User: The lone tryptophan of this target, a LexA family protein from Bradyrhizobium, sits in a loop beside the helices of the binding site. The binder is a nanobody, numbered sequentially along its chain.

Target: MSQKSGARFTEKQGHYLAFIYTYSHMFGRPPAEADMRRHFGVSPPSVHQMIVTLERNGLIRRRADTPRSIEILVRPENLPILSWLGIKPSKSL

Starting nanobody: EVQLVESGGGLVQAGESLRLSCAASGSISGVLMVGWYRQPPGKQREGVAAIMPLGSLKYAESVKGRFAISKANAKNTVYLQMNSLRPEDTAVYYCKVLTIKGDYWGQGTQVTVSS

Modelled complex:
Amino acid sequence: MSQKSGARFTEKQGHYLAFIYTYSHMFGRPPAEADMRRHFGVSPPSVHQMIVTLERNGLIRRRADTPRSIEILVRPENLPILSWLGIKPSKSL
Amino acid sequence: EVQLVESGGGLVQAGESLRLSCAASGSISGVLMVGWYRQPPGKQREGVAAIMPLGSLKYAESVKGRFAISKANAKNTVYLQMNSLRPEDTAVYYCKVLTIKGDYWGQGTQVTVSS
């Protein structure tokens, strides 16, 4: 039987969740959509659609009219991890 | 258990450069971020630079273009190259590893920039 609280999000969604979590730890507040756009190198509509999807799937909570209001609803144990390797991961990771 | 040892701090003149090192040892698992923080005199500790998930880099706005974070795989070492140093960069600099189990901090290394 698979783990109950395990992977309930796609790999791409997990990377957004991990970014939100780590950004919040680095700067003491959640990222704005612009921070995610710059980090992931994607268009503003793509970031916004991802945020809406994460909220719809119960992975985050936010106030739509308030920047930097994102709250992660996933436990850190379920986030994708960074290998203790170079700045640019290789496939061998 | 992760153990972090910083080195490379010191006293320098404004406009000069320093390179900080943070050697990591021990059992490392579930790493989410590695980075540098600093605590200026009389202020709260603040994030400076980090290696984020997928290996991308993030910097505080105040250091962007002057500081560079990097990592040497073979040495389990994270570096902070600090160029064009200013007196406001004066702080104790800390290395941090954020894991799924919590965070680990180095002891800190003092950087003092005189005018």
């Amino acid at each position: 039987m698979s783990q109950k609280s395990g992977a309930r999000f796609t790999e791409k969604q997990g990377h957004y969740l991990a970014f939100i979590y780590t950004y919040s730890h680095m700067f003491g507040r959640p990222p704005a959509e612009a921070d995610m756009r710059r980090h992931f190198g994607v268009s503003p509509p793509s970031v916004h659609q991802m945020i809406v999807t994460l909220e719809r799937n119960g992975l985050i909570r936010r106030r739509a009219d308030t920047p930097r209001s994102i709250e992660i609803l996933v436990r850190p144990e379920n986030l994708p991890i960074l290998s203790w390797l170079g700045i640019k991961p290789s496939k061998s990771l | 258990e992760v153990q972090l040892v910083e080195s490379g701090g010191g006293l320098v003149q404004a406009g000069e450069s320093l390179r900080l090192s943070c050697a990591a040892s021990g059992s490392i698992s579930g790493v989410l971020m590695v980075g540098w923080y600093r605590q200026p005199p009389g202020k709260q500790r603040e994030g400076v630079a980090a290696i984020m998930p997928l290996g991308s880099l993030k910097y505080a706005e105040s250091v962007k273009g002057r500081f560079a974070i990097s990592k040497a795989n073979a040495k389990n070492t994270v570096y902070l190259q600090m160029n064009s140093l200013r007196p406001e960069d004066t702080a104790v600099y800390y290395c941090k590893v954020l894991t799924i189990k919590g965070d680990y901090w180095g002891q800190g290394t003092q950087v003092t920039v005189s005018s």

What does the first trial show, with threonine in place of the nanobody's Ile100?

Reply: Predicted binding is improved, though every binding verdict here, like every structure, comes from computation rather than measurement. Both side chains at this CDR3 position lie against the target's Pro76 and Glu77, and a small polar one may better suit the charged glutamate. Thr100 joins the parent sequence, the running best against which each trial is compared.

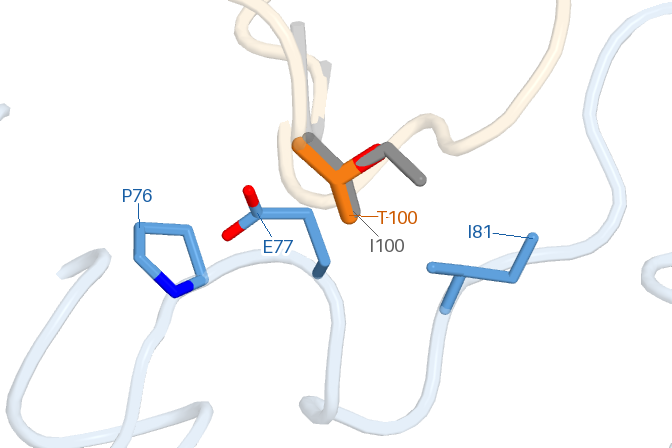
Threonine (orange) in place of Ile100 (gray), with target residues Pro76, Glu77 and Ile81 (blue). Here and below, any dashes link polar atoms that lie close in one sampled model; some don't hold up in repeat predictions, and the text doesn't count them.

User: And phenylalanine in place of Met33, with aspartate in place of Leu54?

Reply: The pair is predicted to bind far worse. In the parent, Met33 of CDR1 contacts the target's Thr22 and Met26, and Leu54 of CDR2 contacts its His15. The variant has no reliable pose, and this trial cannot separate the substitutions.

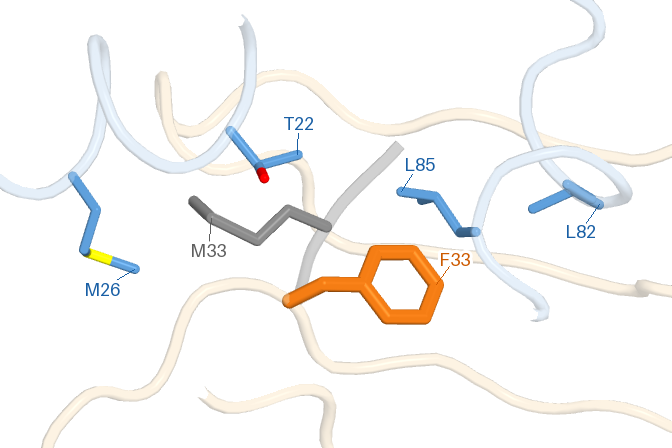
Phenylalanine in place of Met33, with target Thr22 and Met26.

User: Threonine in place of Lys58, with tyrosine in place of Thr100?

Reply: Predicted binding is essentially unchanged. In CDR2, Thr58 removes a positive charge near the target's Arg38, keeps Phe27, loses Met26 and hydrogen-bonds to His39. Tyr100 still meets Pro76 and Glu77. Gains and losses may cancel, and the parent stays.

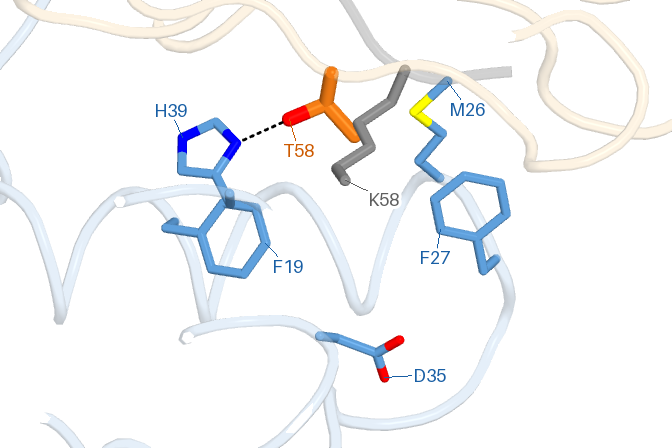
Threonine in place of Lys58, with target Met26, Phe27 and His39.

User: Serine in place of Val31?

Reply: This is expected to be a much weaker binder. Val31 in CDR1 rests against the target's Leu82, and their backbones hydrogen-bond. Serine could form that bond too, yet no dependable pose emerges, suggesting that valine's hydrophobic side chain holds the pairing in place.

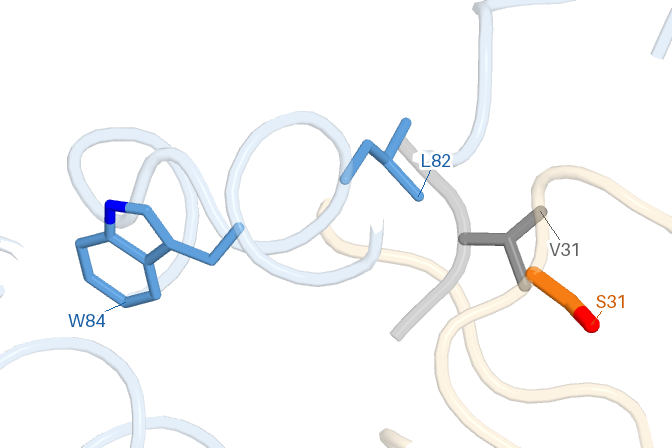
Serine in place of Val31, with target Leu82 and Trp84.

User: Asparagine in place of Ile28, with tryptophan in place of Leu54?

Reply: The variant ranks lower and its pose is uncertain. Ile28 of CDR1 lies against the target's Leu85 and Ile87, which probably suit a polar amide poorly, but tryptophan might also crowd His15.

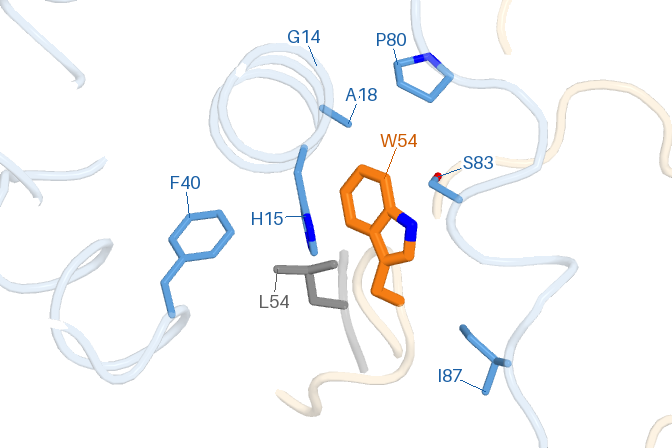
Tryptophan in place of Leu54, with target His15, Ala18 and Phe40.

User: Asparagine in place of Ser29, with isoleucine in place of Leu54?

Reply: The score is about level. Neither residue at position 29 in CDR1 holds a lasting contact, and isoleucine meets the target's His15 as the similarly sized leucine does.

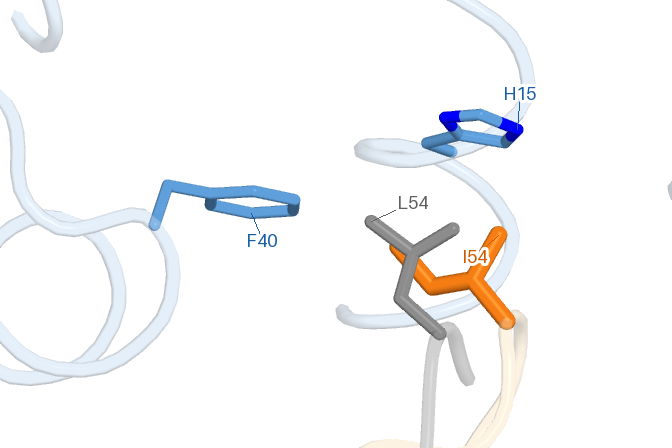
Isoleucine in place of Leu54, with target His15 and Phe40.

User: Phenylalanine in place of Ile51, with leucine in place of Met52, both in CDR2?

Reply: It ranks about the same. Ile51 only grazes the target's Leu82, whereas Phe51 reaches Trp84. Leu52 keeps Phe19 and Thr22 but loses Tyr23, perhaps offsetting that gain.

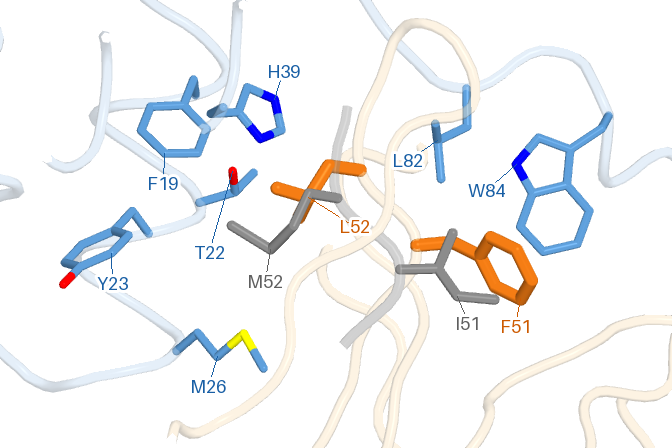
Phenylalanine in place of Ile51 and leucine in place of Met52, with target Phe19, Thr22, Tyr23 and Trp84.

User: Isoleucine in place of Lys58?

Reply: Predicted binding is greatly improved. Lysine contacts the target's Met26 and Phe27 but brings its charge near Arg38. Isoleucine keeps both contacts and adds Phe19 and Thr22, while the nanobody's Pro53 settles against the target's Pro80, Ile81 and Leu82. Thr58 also removes the charge, without a net gain in its paired trial, so hydrophobic fit probably matters too. Ile58 is carried forward.

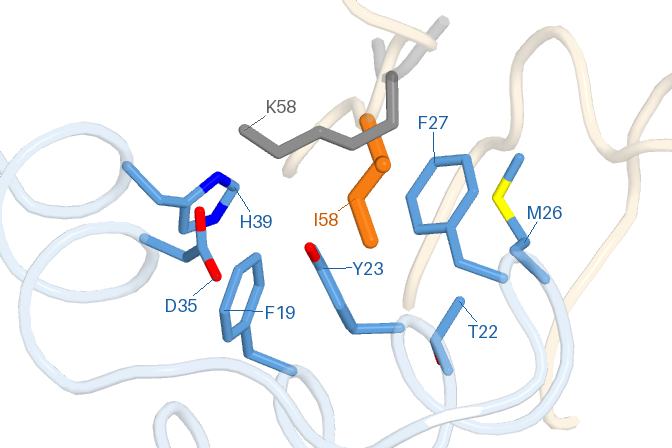
Isoleucine in place of Lys58, with target Phe19, Thr22, Met26 and Phe27.

User: Tyrosine in place of Ser27, with arginine in place of Leu57?

Reply: Predicted binding holds steady. In CDR1, Tyr27 leans on the target's Lys88 and Pro89, in a region serine only brushes, with no evident benefit. Position 57 in CDR2 hardly reaches His39 with either side chain.

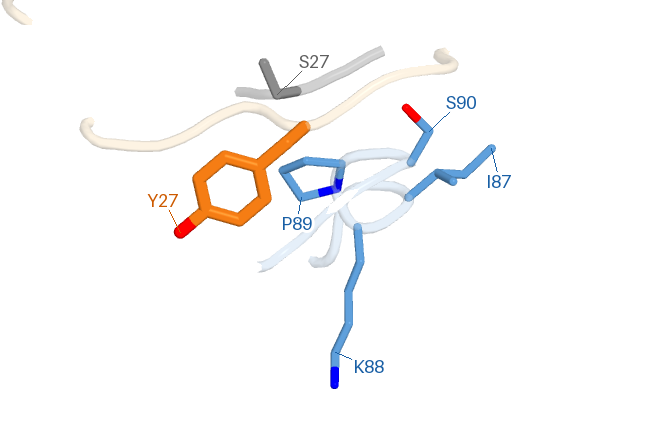
Tyrosine in place of Ser27, with target Lys88 and Pro89.

User: Tyrosine in place of Leu32?

Reply: It is inferior by the score. Leucine in CDR1 contacts the target's Tyr21. Tyrosine adds Pro76, Leu79, Ile81 and a hydrogen bond to the Pro76 backbone, while the nanobody's Thr100 loses Glu77. The extra contacts do not account for the drop.

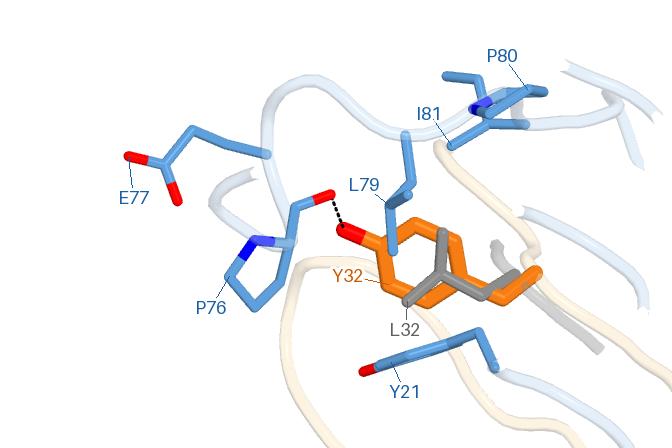
Tyrosine in place of Leu32, with target Tyr21, Pro76, Leu79 and Ile81.

User: Phenylalanine in place of Met33, on its own?

Reply: This is expected to be a stronger binder. Methionine now contacts only the target's Thr22, while the ring also covers His25 and Met26, plausibly filling that helix face better. Phe33 enters the parent sequence. Its earlier poor showing may reflect Asp54, although that parent also had Lys58.

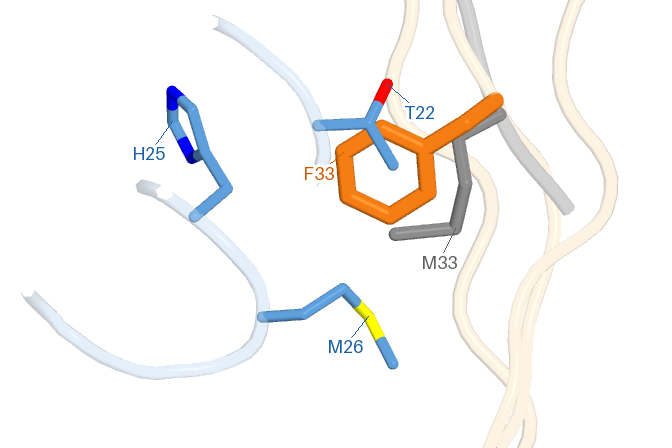
Phenylalanine in place of Met33, with target Thr22, His25 and Met26.

User: Phenylalanine in place of Tyr59?

Reply: The ranking barely moves. Either ring at this CDR2 position only skims the target's Phe27, so the hydroxyl seems dispensable.

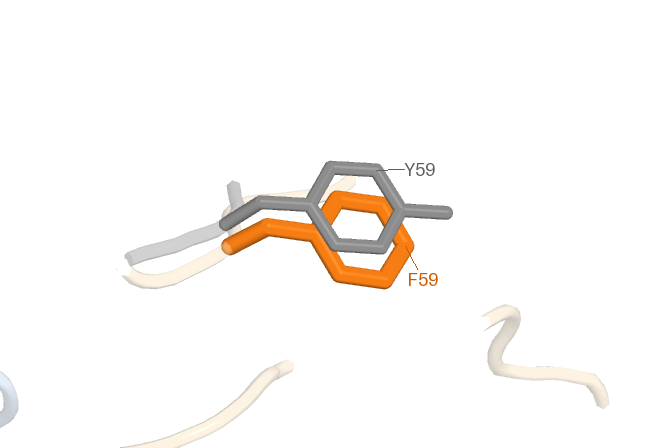
Phenylalanine in place of Tyr59, with no target residue near enough to draw.

User: Phenylalanine in place of Leu32?

Reply: Predicted binding is unchanged. The ring adds the target's Pro76 and Ile81 to leucine's Tyr21 and Leu79, and Thr100 again loses Glu77. Tyrosine's penalty may therefore come from burying its hydroxyl, though the parents differ.

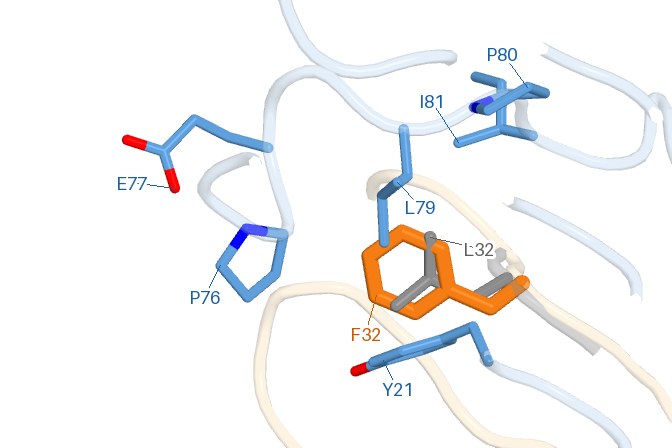
Phenylalanine in place of Leu32, with target Tyr21, Pro76, Leu79 and Ile81.

User: Threonine in place of Ser29?

Reply: It ties with the parent, more or less. Serine has no stable contact and threonine just grazes the target's Gly86, consistent with a peripheral position.

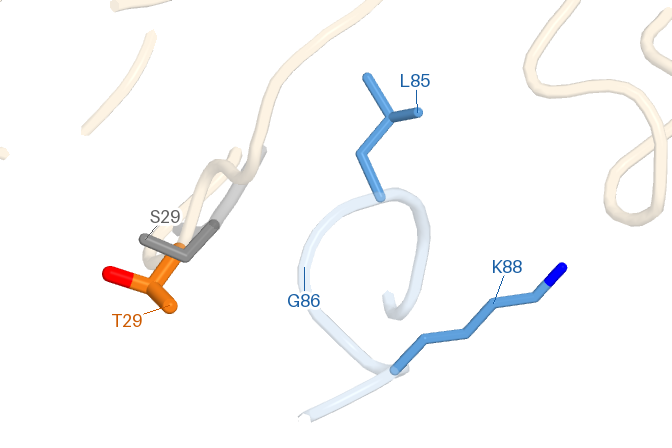
Threonine in place of Ser29, with target Leu85, Gly86 and Lys88.

User: Phenylalanine in place of Leu57?

Reply: The prediction is much the same. Like leucine and arginine, phenylalanine scarcely reaches the target's His39.

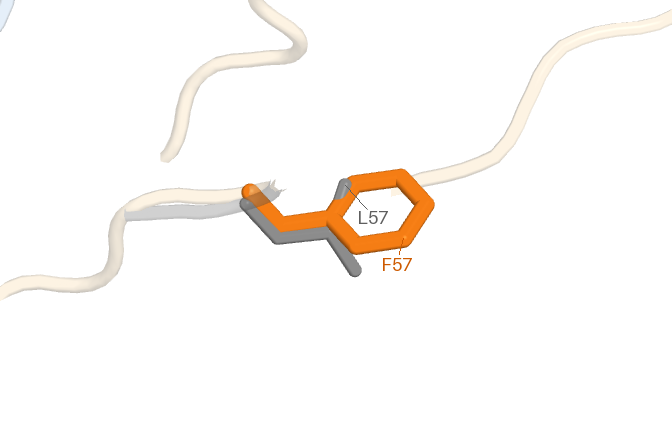
Phenylalanine in place of Leu57, with no target residue near enough to draw.

User: Valine in place of Ile58, with serine in place of Leu98?

Reply: Together they are predicted to bind better. Valine keeps the target's Phe19 and Phe27 but gives up Thr22 and Tyr23. In CDR3, Leu98 lies against Tyr21 and His25, whereas serine only brushes Tyr21. The nanobody's Phe33 gains Tyr21, and its Val34 shifts from Leu85 to Trp84. Smaller side chains may let the neighbors settle closer, but neither substitution can be credited alone. Both are kept.

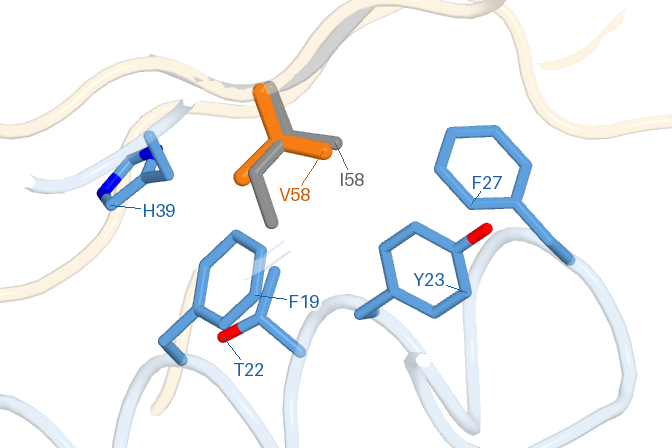
Valine in place of Ile58, with target Phe19, Thr22, Tyr23 and Phe27.

User: Asparagine in place of Ser27?

Reply: Predicted binding shows no real change. Serine now touches the target's Lys88 and asparagine has no steady partner, so that contact appears to matter little.

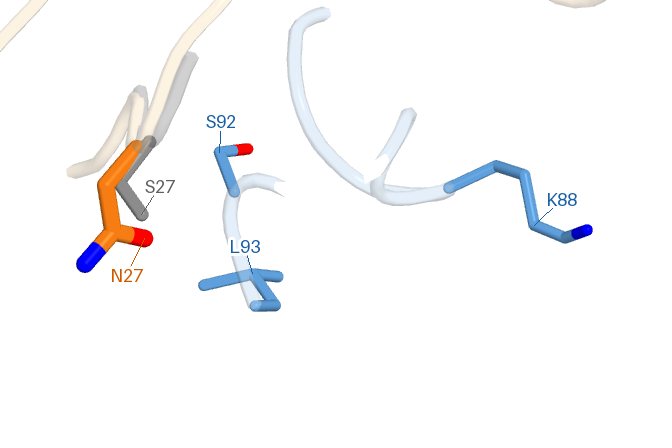
Asparagine in place of Ser27, with target Lys88, Ser92 and Leu93.

User: Isoleucine in place of Gly26?

Reply: Predicted binding is sharply reduced. Glycine in CDR1 only skims the target's Lys88 and Pro89, and isoleucine makes no lasting contact, while the nanobody's Val34 loses Trp84. Glycine may allow a loop shape that branched isoleucine resists.

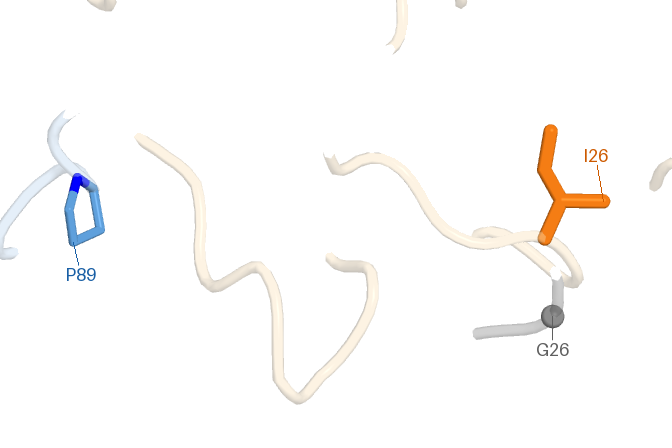
Isoleucine in place of Gly26, with target Pro89.

User: Which design ranks highest overall?

Reply: The one carrying Phe33, Val58, Ser98 and Thr100. It ranks far above the start, with a confidently predicted interface.

Final nanobody: EVQLVESGGGLVQAGESLRLSCAASGSISGVLFVGWYRQPPGKQREGVAAIMPLGSLVYAESVKGRFAISKANAKNTVYLQMNSLRPEDTAVYYCKVSTTKGDYWGQGTQVTVSS

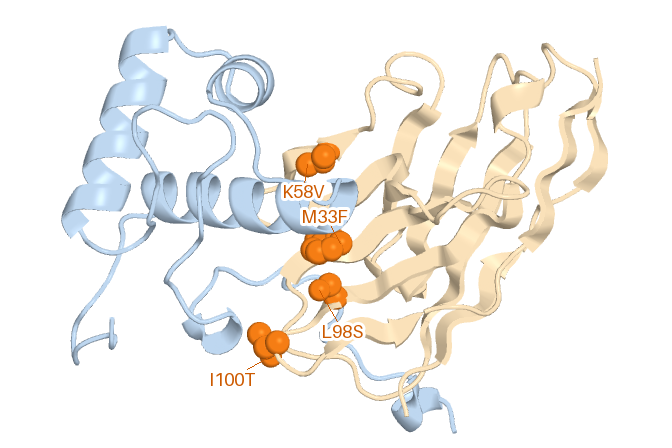
The final complex, with the target pale blue, the nanobody pale orange and its changed side chains as orange spheres.

User: What does this target want from a binder?

Reply: The predictions favor hydrophobic coverage of two surfaces. On the target's helix from Phe19 to Phe27, they favor an aromatic ring at nanobody position 33 and a branched, uncharged hydrophobic residue at 58, with small Ser98 favored in combination with Val58. Along the target's loop from Leu82 to Ile87, they favor keeping Val31 with its backbone hydrogen bond, and probably Ile28, while Val34 and framework residues surround Trp84. Threonine suits position 100 beside the target's Glu77, and leucine or isoleucine suits 54 beside its His15.

Nanobody positions 27, 29, 57 and 59 tolerate the changes tried. The predictions disfavor lysine at 58, serine at 31, tyrosine at 32 and isoleucine at 26. Aspartate or tryptophan at 54 and asparagine at 28 are suspect, though each appears only in a pair.